The target is a Treponema toxin of the RelE/ParE family, from a type II toxin-antitoxin system. Its binding site lies mostly on beta strands, where a hydrophobic patch is bordered by charged side chains.

The target sequence, possibly one domain of the protein: MEVEKKIHADFFKTEQNNEPVRDFLKALSPEDKKSVGADIMAVEMSWPIGYPMVRKLDTDLWEVRTGISDKRIGRIMFTVSGNTMILLDLFDNCVVE

The starting minibinder, 85 residues long: QSSSFDDEDEEDEAEMMRVAMGKMLELLDEAEELGDFELKKKIAKFLKKMIKALKSGTPSKLLPEVLKALPEFEKLIAEKKKKLQ

Predicted complex (target, then binder):
């Protein structure tokens, strides 16, 4: 049975044509790229979705957390416009909790 | 040799803004963990302004305000953590 995405991810592009999230993903190993991509797709398939994968930071601003190698957490900020999840920027930090 | 500055100072300000956004996000997490949802909201509103500045290519206009706000948020969080000891 086919399951339709609830929302479609797209990369934010600055007026200088920079795409921070796309550039970060291009630098990842194939395994990490697949893992991060799967987490983004999970949001696309299940939107709206919340804790623990997605946190609402403020009106029109959310964060999706994704695990990457070396026990790092990727944190992708996004906004939603219509049926588009716009990936604004990505930050990573080594978190031991 | 020369301490001549890199002609990429405007791009350096954009990178400084992105670094500051990462720090703001960490502080937002800490505010939420401490139950300070008012501070969380203040930090989140600041992040939205920072994203807008990067989108419009004008990070230099906001950067002084950001650099002033970061240590203030850090101080507020540190004071709250100290009270929870």
């Amino acid at each position: 049975m086919e399951v339709e995405k609830k929302i479609h991810a797209d990369f934010f592009k600055t007026e200088q044509n920079n795409e921070p999230v796309r550039d970060f993903l291009k630098a990842l190993s194939p395994e990490d790229k697949k893992s991060v991509g799967a987490d983004i797709m999970a949001v696309e398939m299940s939107w709206p979705i919340g804790y623990p994968m997605v946190r609402k930071l403020d009106t029109d601003l959310w964060e999706v957390r994704t695990g990457i190698s070396d026990k790092r957490i990727g944190r992708i900020m996004f906004t939603v416009s219509g049926n588009t999840m716009i990936l604004l920027d990505l930050f990573d930090n080594c978190v031991v909790e | 040799q020369s301490s001549s500055f890199d002609d990429e100072d405007e791009e350096d300000e954009a990178e400084m803004m992105r670094v500051a956004m990462g720090k703001m996000l960490e502080l937002l997490d800490e505010a939420e963990e401490l139950g300070d949802f008012e501070l969380k909201k203040k930090i989140a509103k600041f992040l939205k302004k920072m994203i807008k500045a990067l989108k419009s290519g004008t990070p230099s206009k906001l950067l002084p305000e950001v650099l002033k706000a970061l240590p203030e948020f850090e101080k507020l969080i540190a004071e709250k953590k100290k009270k929870l000891q």

Binder M21, L25 and L28 on helix 1 and I51 on helix 2 cover the patch formed by target L57, L61, M77, L88 and F91. Around it lie the target's basic R55, R65 and R75 and acidic D58 and D89. All structures and binding effects described here are computed predictions, not measurements. Each round edits the parent sequence, meaning the best binder so far.

## Round 1: A14->Q/K55->I

The pair A14->Q/K55->I is expected to enhance affinity. Binder K55 rests against target F12 and shares a backbone hydrogen bond with target E15. Isoleucine loses that bond but touches both F12 and L88 on the target. Binder position 14 makes no lasting contact either way, so better hydrophobic packing is a plausible cause, though neither edit is tested alone. Both carry forward.

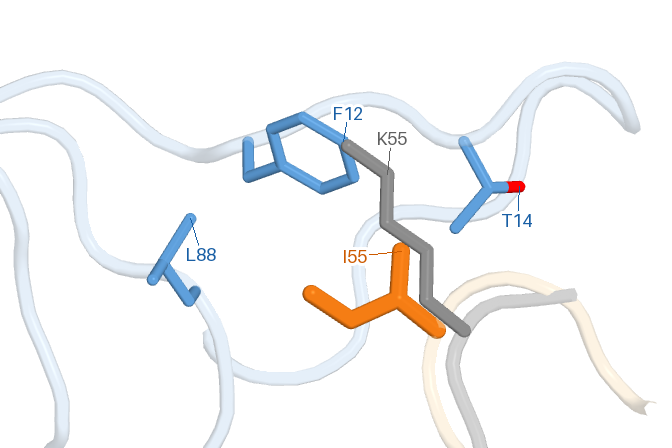
K55->I near target F12, T14 and L88, with the old binder laid onto the new pose (old side chain gray, new orange, target residues blue). Each close-up shows one of several predicted models, with close polar atoms joined by dashes; the text goes by what most predictions agree on, which may be fewer bonds.

## Round 2: D29->F

D29->F is predicted to be very harmful. The aspartate forms salt bridges with target R55, R65 and R75, whereas the variant cannot be placed reliably. A bulky, neutral ring probably suits this positive cluster poorly.

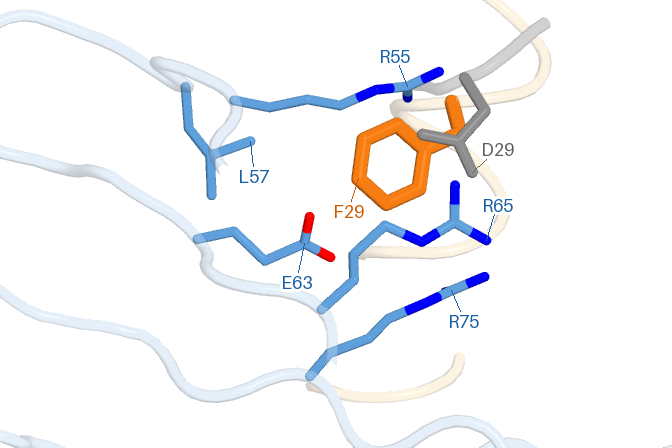
D29->F beside target R55, L57, E63, R65 and R75.

## Round 3: L47->D

L47->D is expected to reduce affinity sharply. The leucine only grazes target L57, yet replacing it leaves the binding arrangement uncertain. Burying a charge near the hydrophobic patch may be costly, or may unsettle the binder's fold.

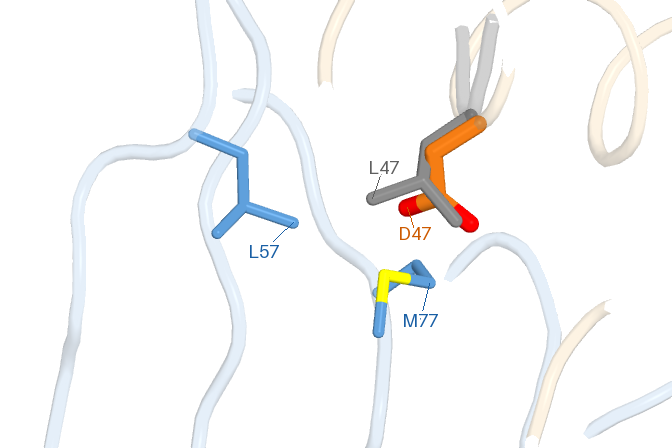
L47->D laid onto the earlier pose, near target L57 and M77.

## Round 4: R18->L

R18->L is expected to hurt. The arginine forms a salt bridge with target D89, hydrogen-bonds to the backbone of target L90 and leans on target F91. Leucine simply packs against target P20 and D89. Some packing appears elsewhere, but apparently too little to replace the polar bonds.

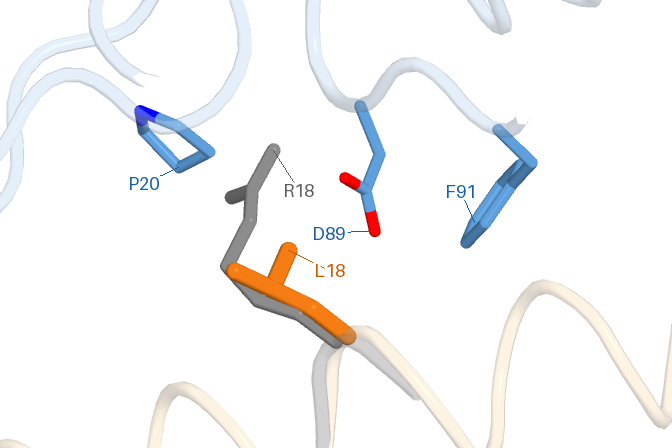
R18->L near target P20, D89 and F91, with the old binder laid onto the new pose.

## Round 5: S56->A

S56->A is predicted to be harmless but brings no gain, so serine stays. Serine brushes target Q16, and alanine brushes target E15 and Q16, suggesting that the hydroxyl contributes little.

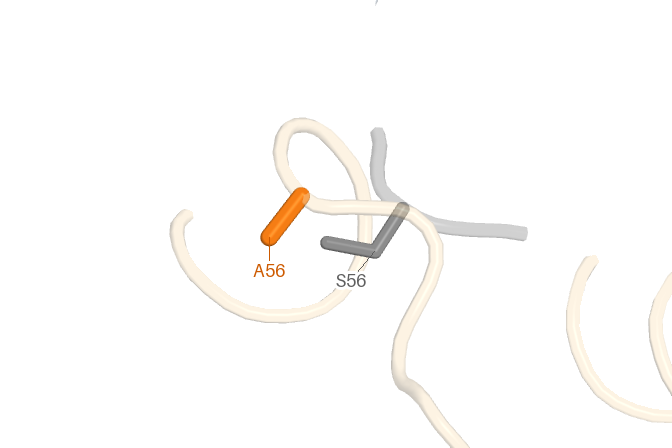
S56->A, with no target residue close enough to draw.

## Round 6: D29->Q/E32->A

Together, D29->Q/E32->A are expected to hurt badly. They remove the charges that pair binder D29 with the target's arginine cluster and binder E32 with target R55, and no dependable complex emerges. Lost charge pairing is the likely cause, although each edit's share is unknown.

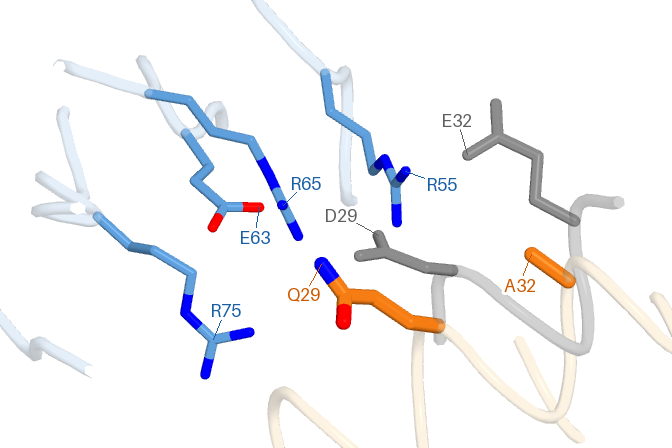
D29->Q/E32->A beside target R55, E63, R65 and R75.

## Round 7: K40->F

K40->F is predicted to be helpful and joins the parent sequence. The lysine has no stable partner on the target, while phenylalanine lies against target R55. Aromatic rings often pack well with arginine, and removing a nearby positive charge may also contribute. Binder K45 gains a salt bridge to target D58 as well.

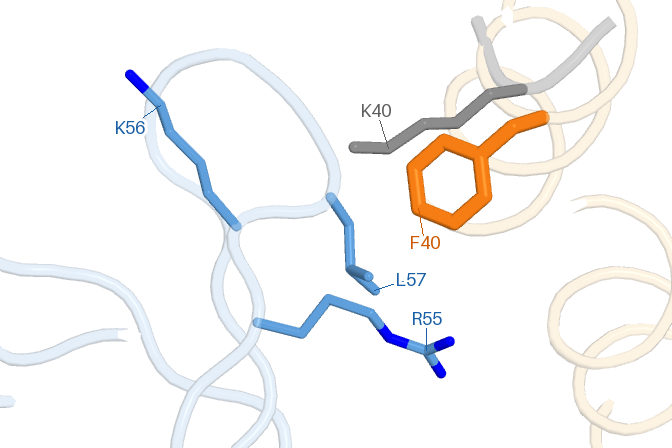
K40->F beside target R55, K56 and L57.

## Round 8: L28->Y/K48->R

L28->Y/K48->R is expected to reduce affinity greatly. Binder L28 sits against target R55 and L57. Binder K48 lies along target D58 and L61, pairing with the former's charge and hydrogen-bonding to the backbone of target T59. The variant has no convincing placement, perhaps because one or both larger side chains crowd the interface.

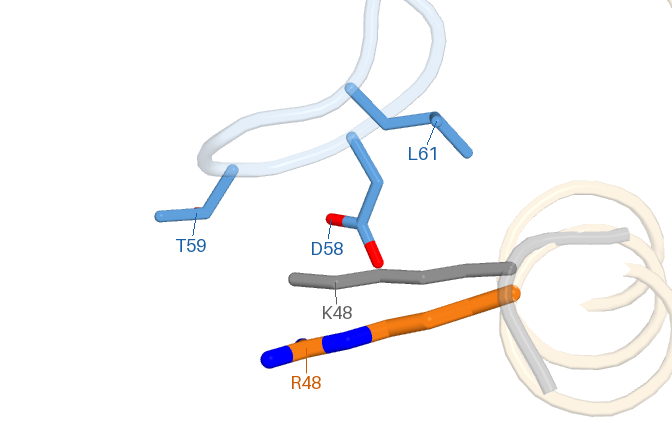
K48->R beside target D58, T59 and L61.

## Round 9: R18->M

R18->M is predicted to be strongly harmful. Methionine still reaches target D89 and F91, but loses arginine's salt bridge and its hydrogen bond to the target backbone. As with leucine, packing alone seems a poor substitute.

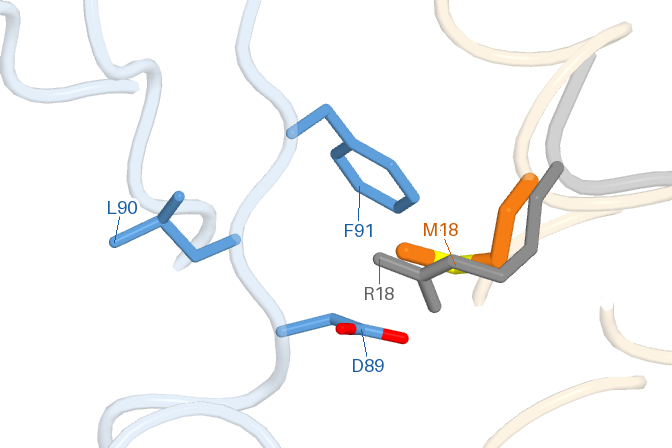
R18->M beside target D89, L90 and F91.

## Round 10: G57->Q

G57->Q is expected to leave affinity about the same and is not kept. This loop glycine skims target Q16, and glutamine adds only a glancing touch on target N18, probably too faint to matter.

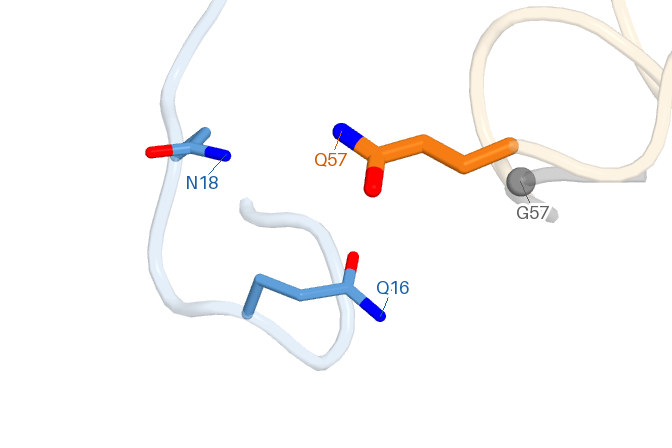
G57->Q near target Q16 and N18.

## Round 11: I51->V

The prediction for I51->V is that it is harmless, with no advantage. Both side chains pack against target M77 and L88, so this position seems to tolerate a slightly smaller hydrophobic residue. The parent sequence keeps isoleucine.

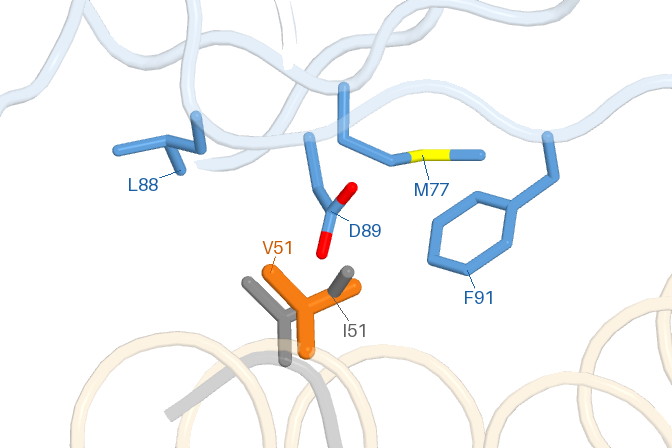
I51->V beside target M77, L88, D89 and F91.

## Round 12: E32->I/K48->E

E32->I/K48->E is expected to hurt severely. Binder E32 and K48 form salt bridges with target R55 and D58 respectively, and the variant finds no reliable fit. Glutamate may be repelled by target D58, but the loss of a polar partner for target R55 could matter too.

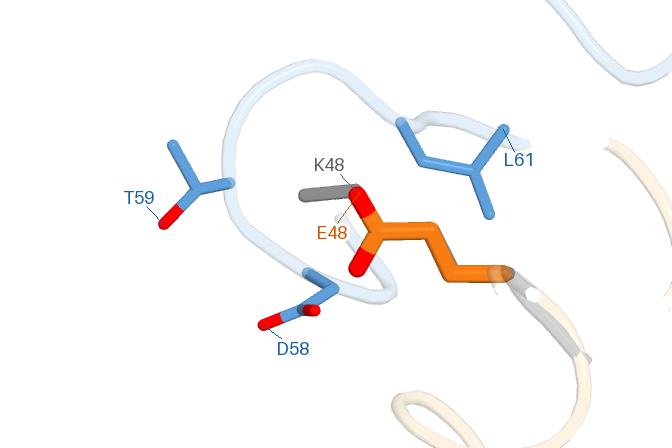
K48->E laid onto the earlier pose, near target D58, T59 and L61.

## Round 13: F40->A/K48->R

In combination, F40->A/K48->R are predicted to be very harmful. Alanine gives up the ring's contact with target R55. Arginine preserves the bonds to target D58 and T59 but leaves target L61. Among other shifts, binder L25 and L28 lose target M77 and L57 respectively. Poorer packing may outweigh the contacts gained elsewhere, though neither edit can be blamed alone.

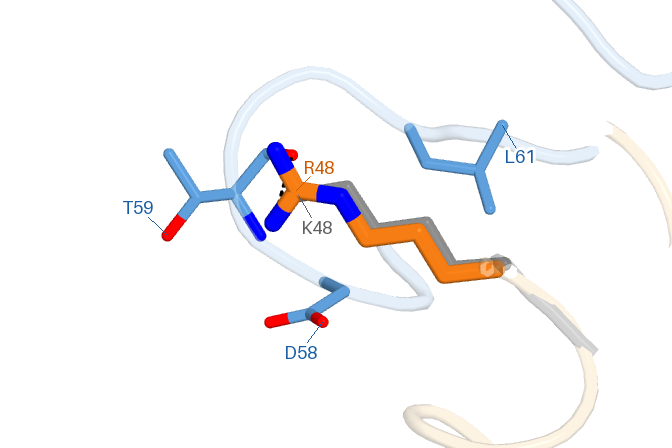
K48->R with target D58, T59 and L61.

## Round 14: R18->L/E32->F

A large reduction in affinity is expected from R18->L/E32->F. Hydrophobic residues replace the salt-bridge partners of target D89 and R55, and the modelled complex becomes unreliable. R18->L is already unfavorable alone in an earlier parent sequence, while the effect of E32->F is not isolated.

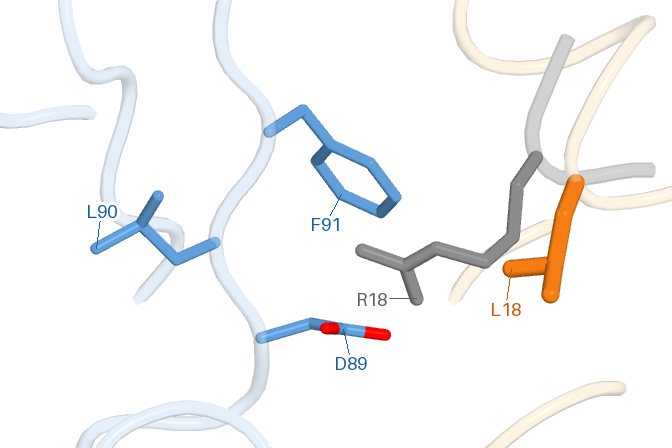
R18->L beside target D89, L90 and F91.

## Round 15: M21->F

M21->F is expected to enhance affinity and carries forward. Methionine contacts target F91, whereas phenylalanine spans target M77 and F91. The broad ring probably covers the patch better, outweighing the loss of the salt bridge between binder K45 and target D58.

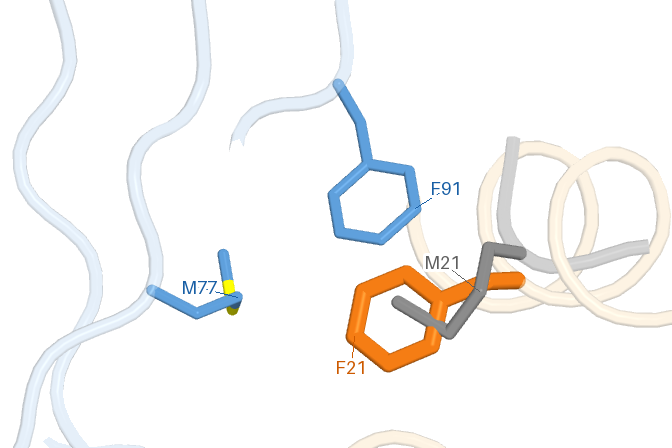
M21->F beside target M77 and F91.

## Round 16: E32->Q/A44->G

E32->Q/A44->G is expected to help, and both edits are kept. Glutamine trades glutamate's salt bridge with target R55 for a hydrogen bond and loses contact with target Y51. Alanine packs against target L57, while glycine only grazes target L57 and D58. Binder K48 also leaves target L61. These contacts do not explain the gain, and neither edit can be credited separately.

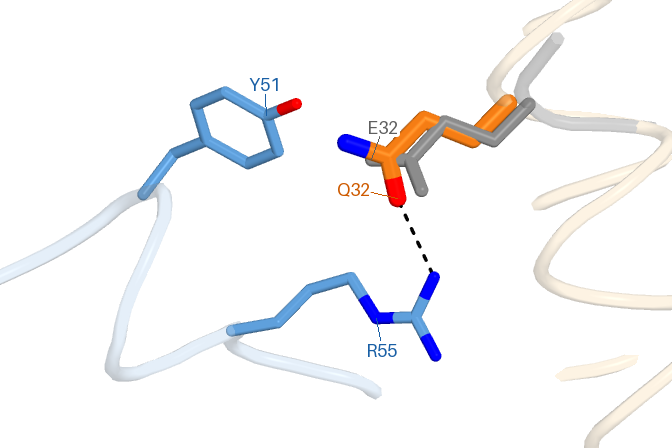
E32->Q near target Y51 and R55.

## Round 17: M17->I

M17->I is predicted to be harmful and is dropped. Neither residue holds a contact with the target, and binder K48 even regains target L61, so the interface offers no explanation. Isoleucine's lower preference for helices is one possibility.

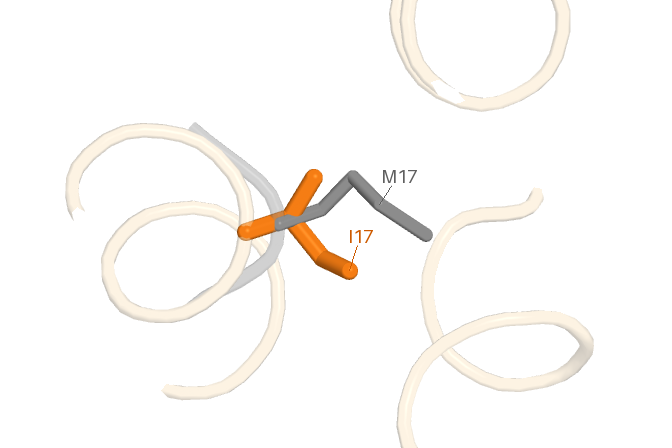
M17->I, with no target residue close enough to draw.

## What the target favors

The best design comes from round 16 and carries A14->Q/M21->F/E32->Q/K40->F/A44->G/K55->I. Together these edits are expected to enhance affinity greatly over the start.

Its sequence: QSSSFDDEDEEDEQEMMRVAFGKMLELLDEAQELGDFELFKKIGKFLKKMIKALISGTPSKLLPEVLKALPEFEKLIAEKKKKLQ

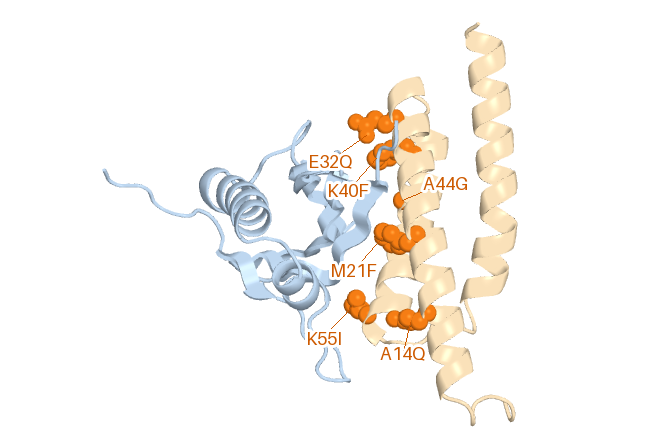
The final complex, with the target pale blue, the binder pale orange and side chains that differ from the start as orange spheres.

The predictions favor a hydrophobic center, with binder F21, L25, L28, I51, L54 and I55 covering target F12, L57, L61, M77, L88 and F91. Phenylalanine suits binder position 21, and also position 40 beside target R55. Binder position 51 accepts isoleucine or valine.

Around that center, they favor matched charges: binder R18 for target D89, binder D29 for target R55, R65 and R75, and binder K48 for target D58, although that lysine is only varied in paired edits. Binder position 32 can be neutral and polar, at least alongside binder G44.

They argue against hydrophobic replacements at binder positions 18 and 29 and an acidic residue at 47. More tentatively, they disfavor nonpolar residues at binder position 32, extra bulk at 28 and replacing the lysine at 48.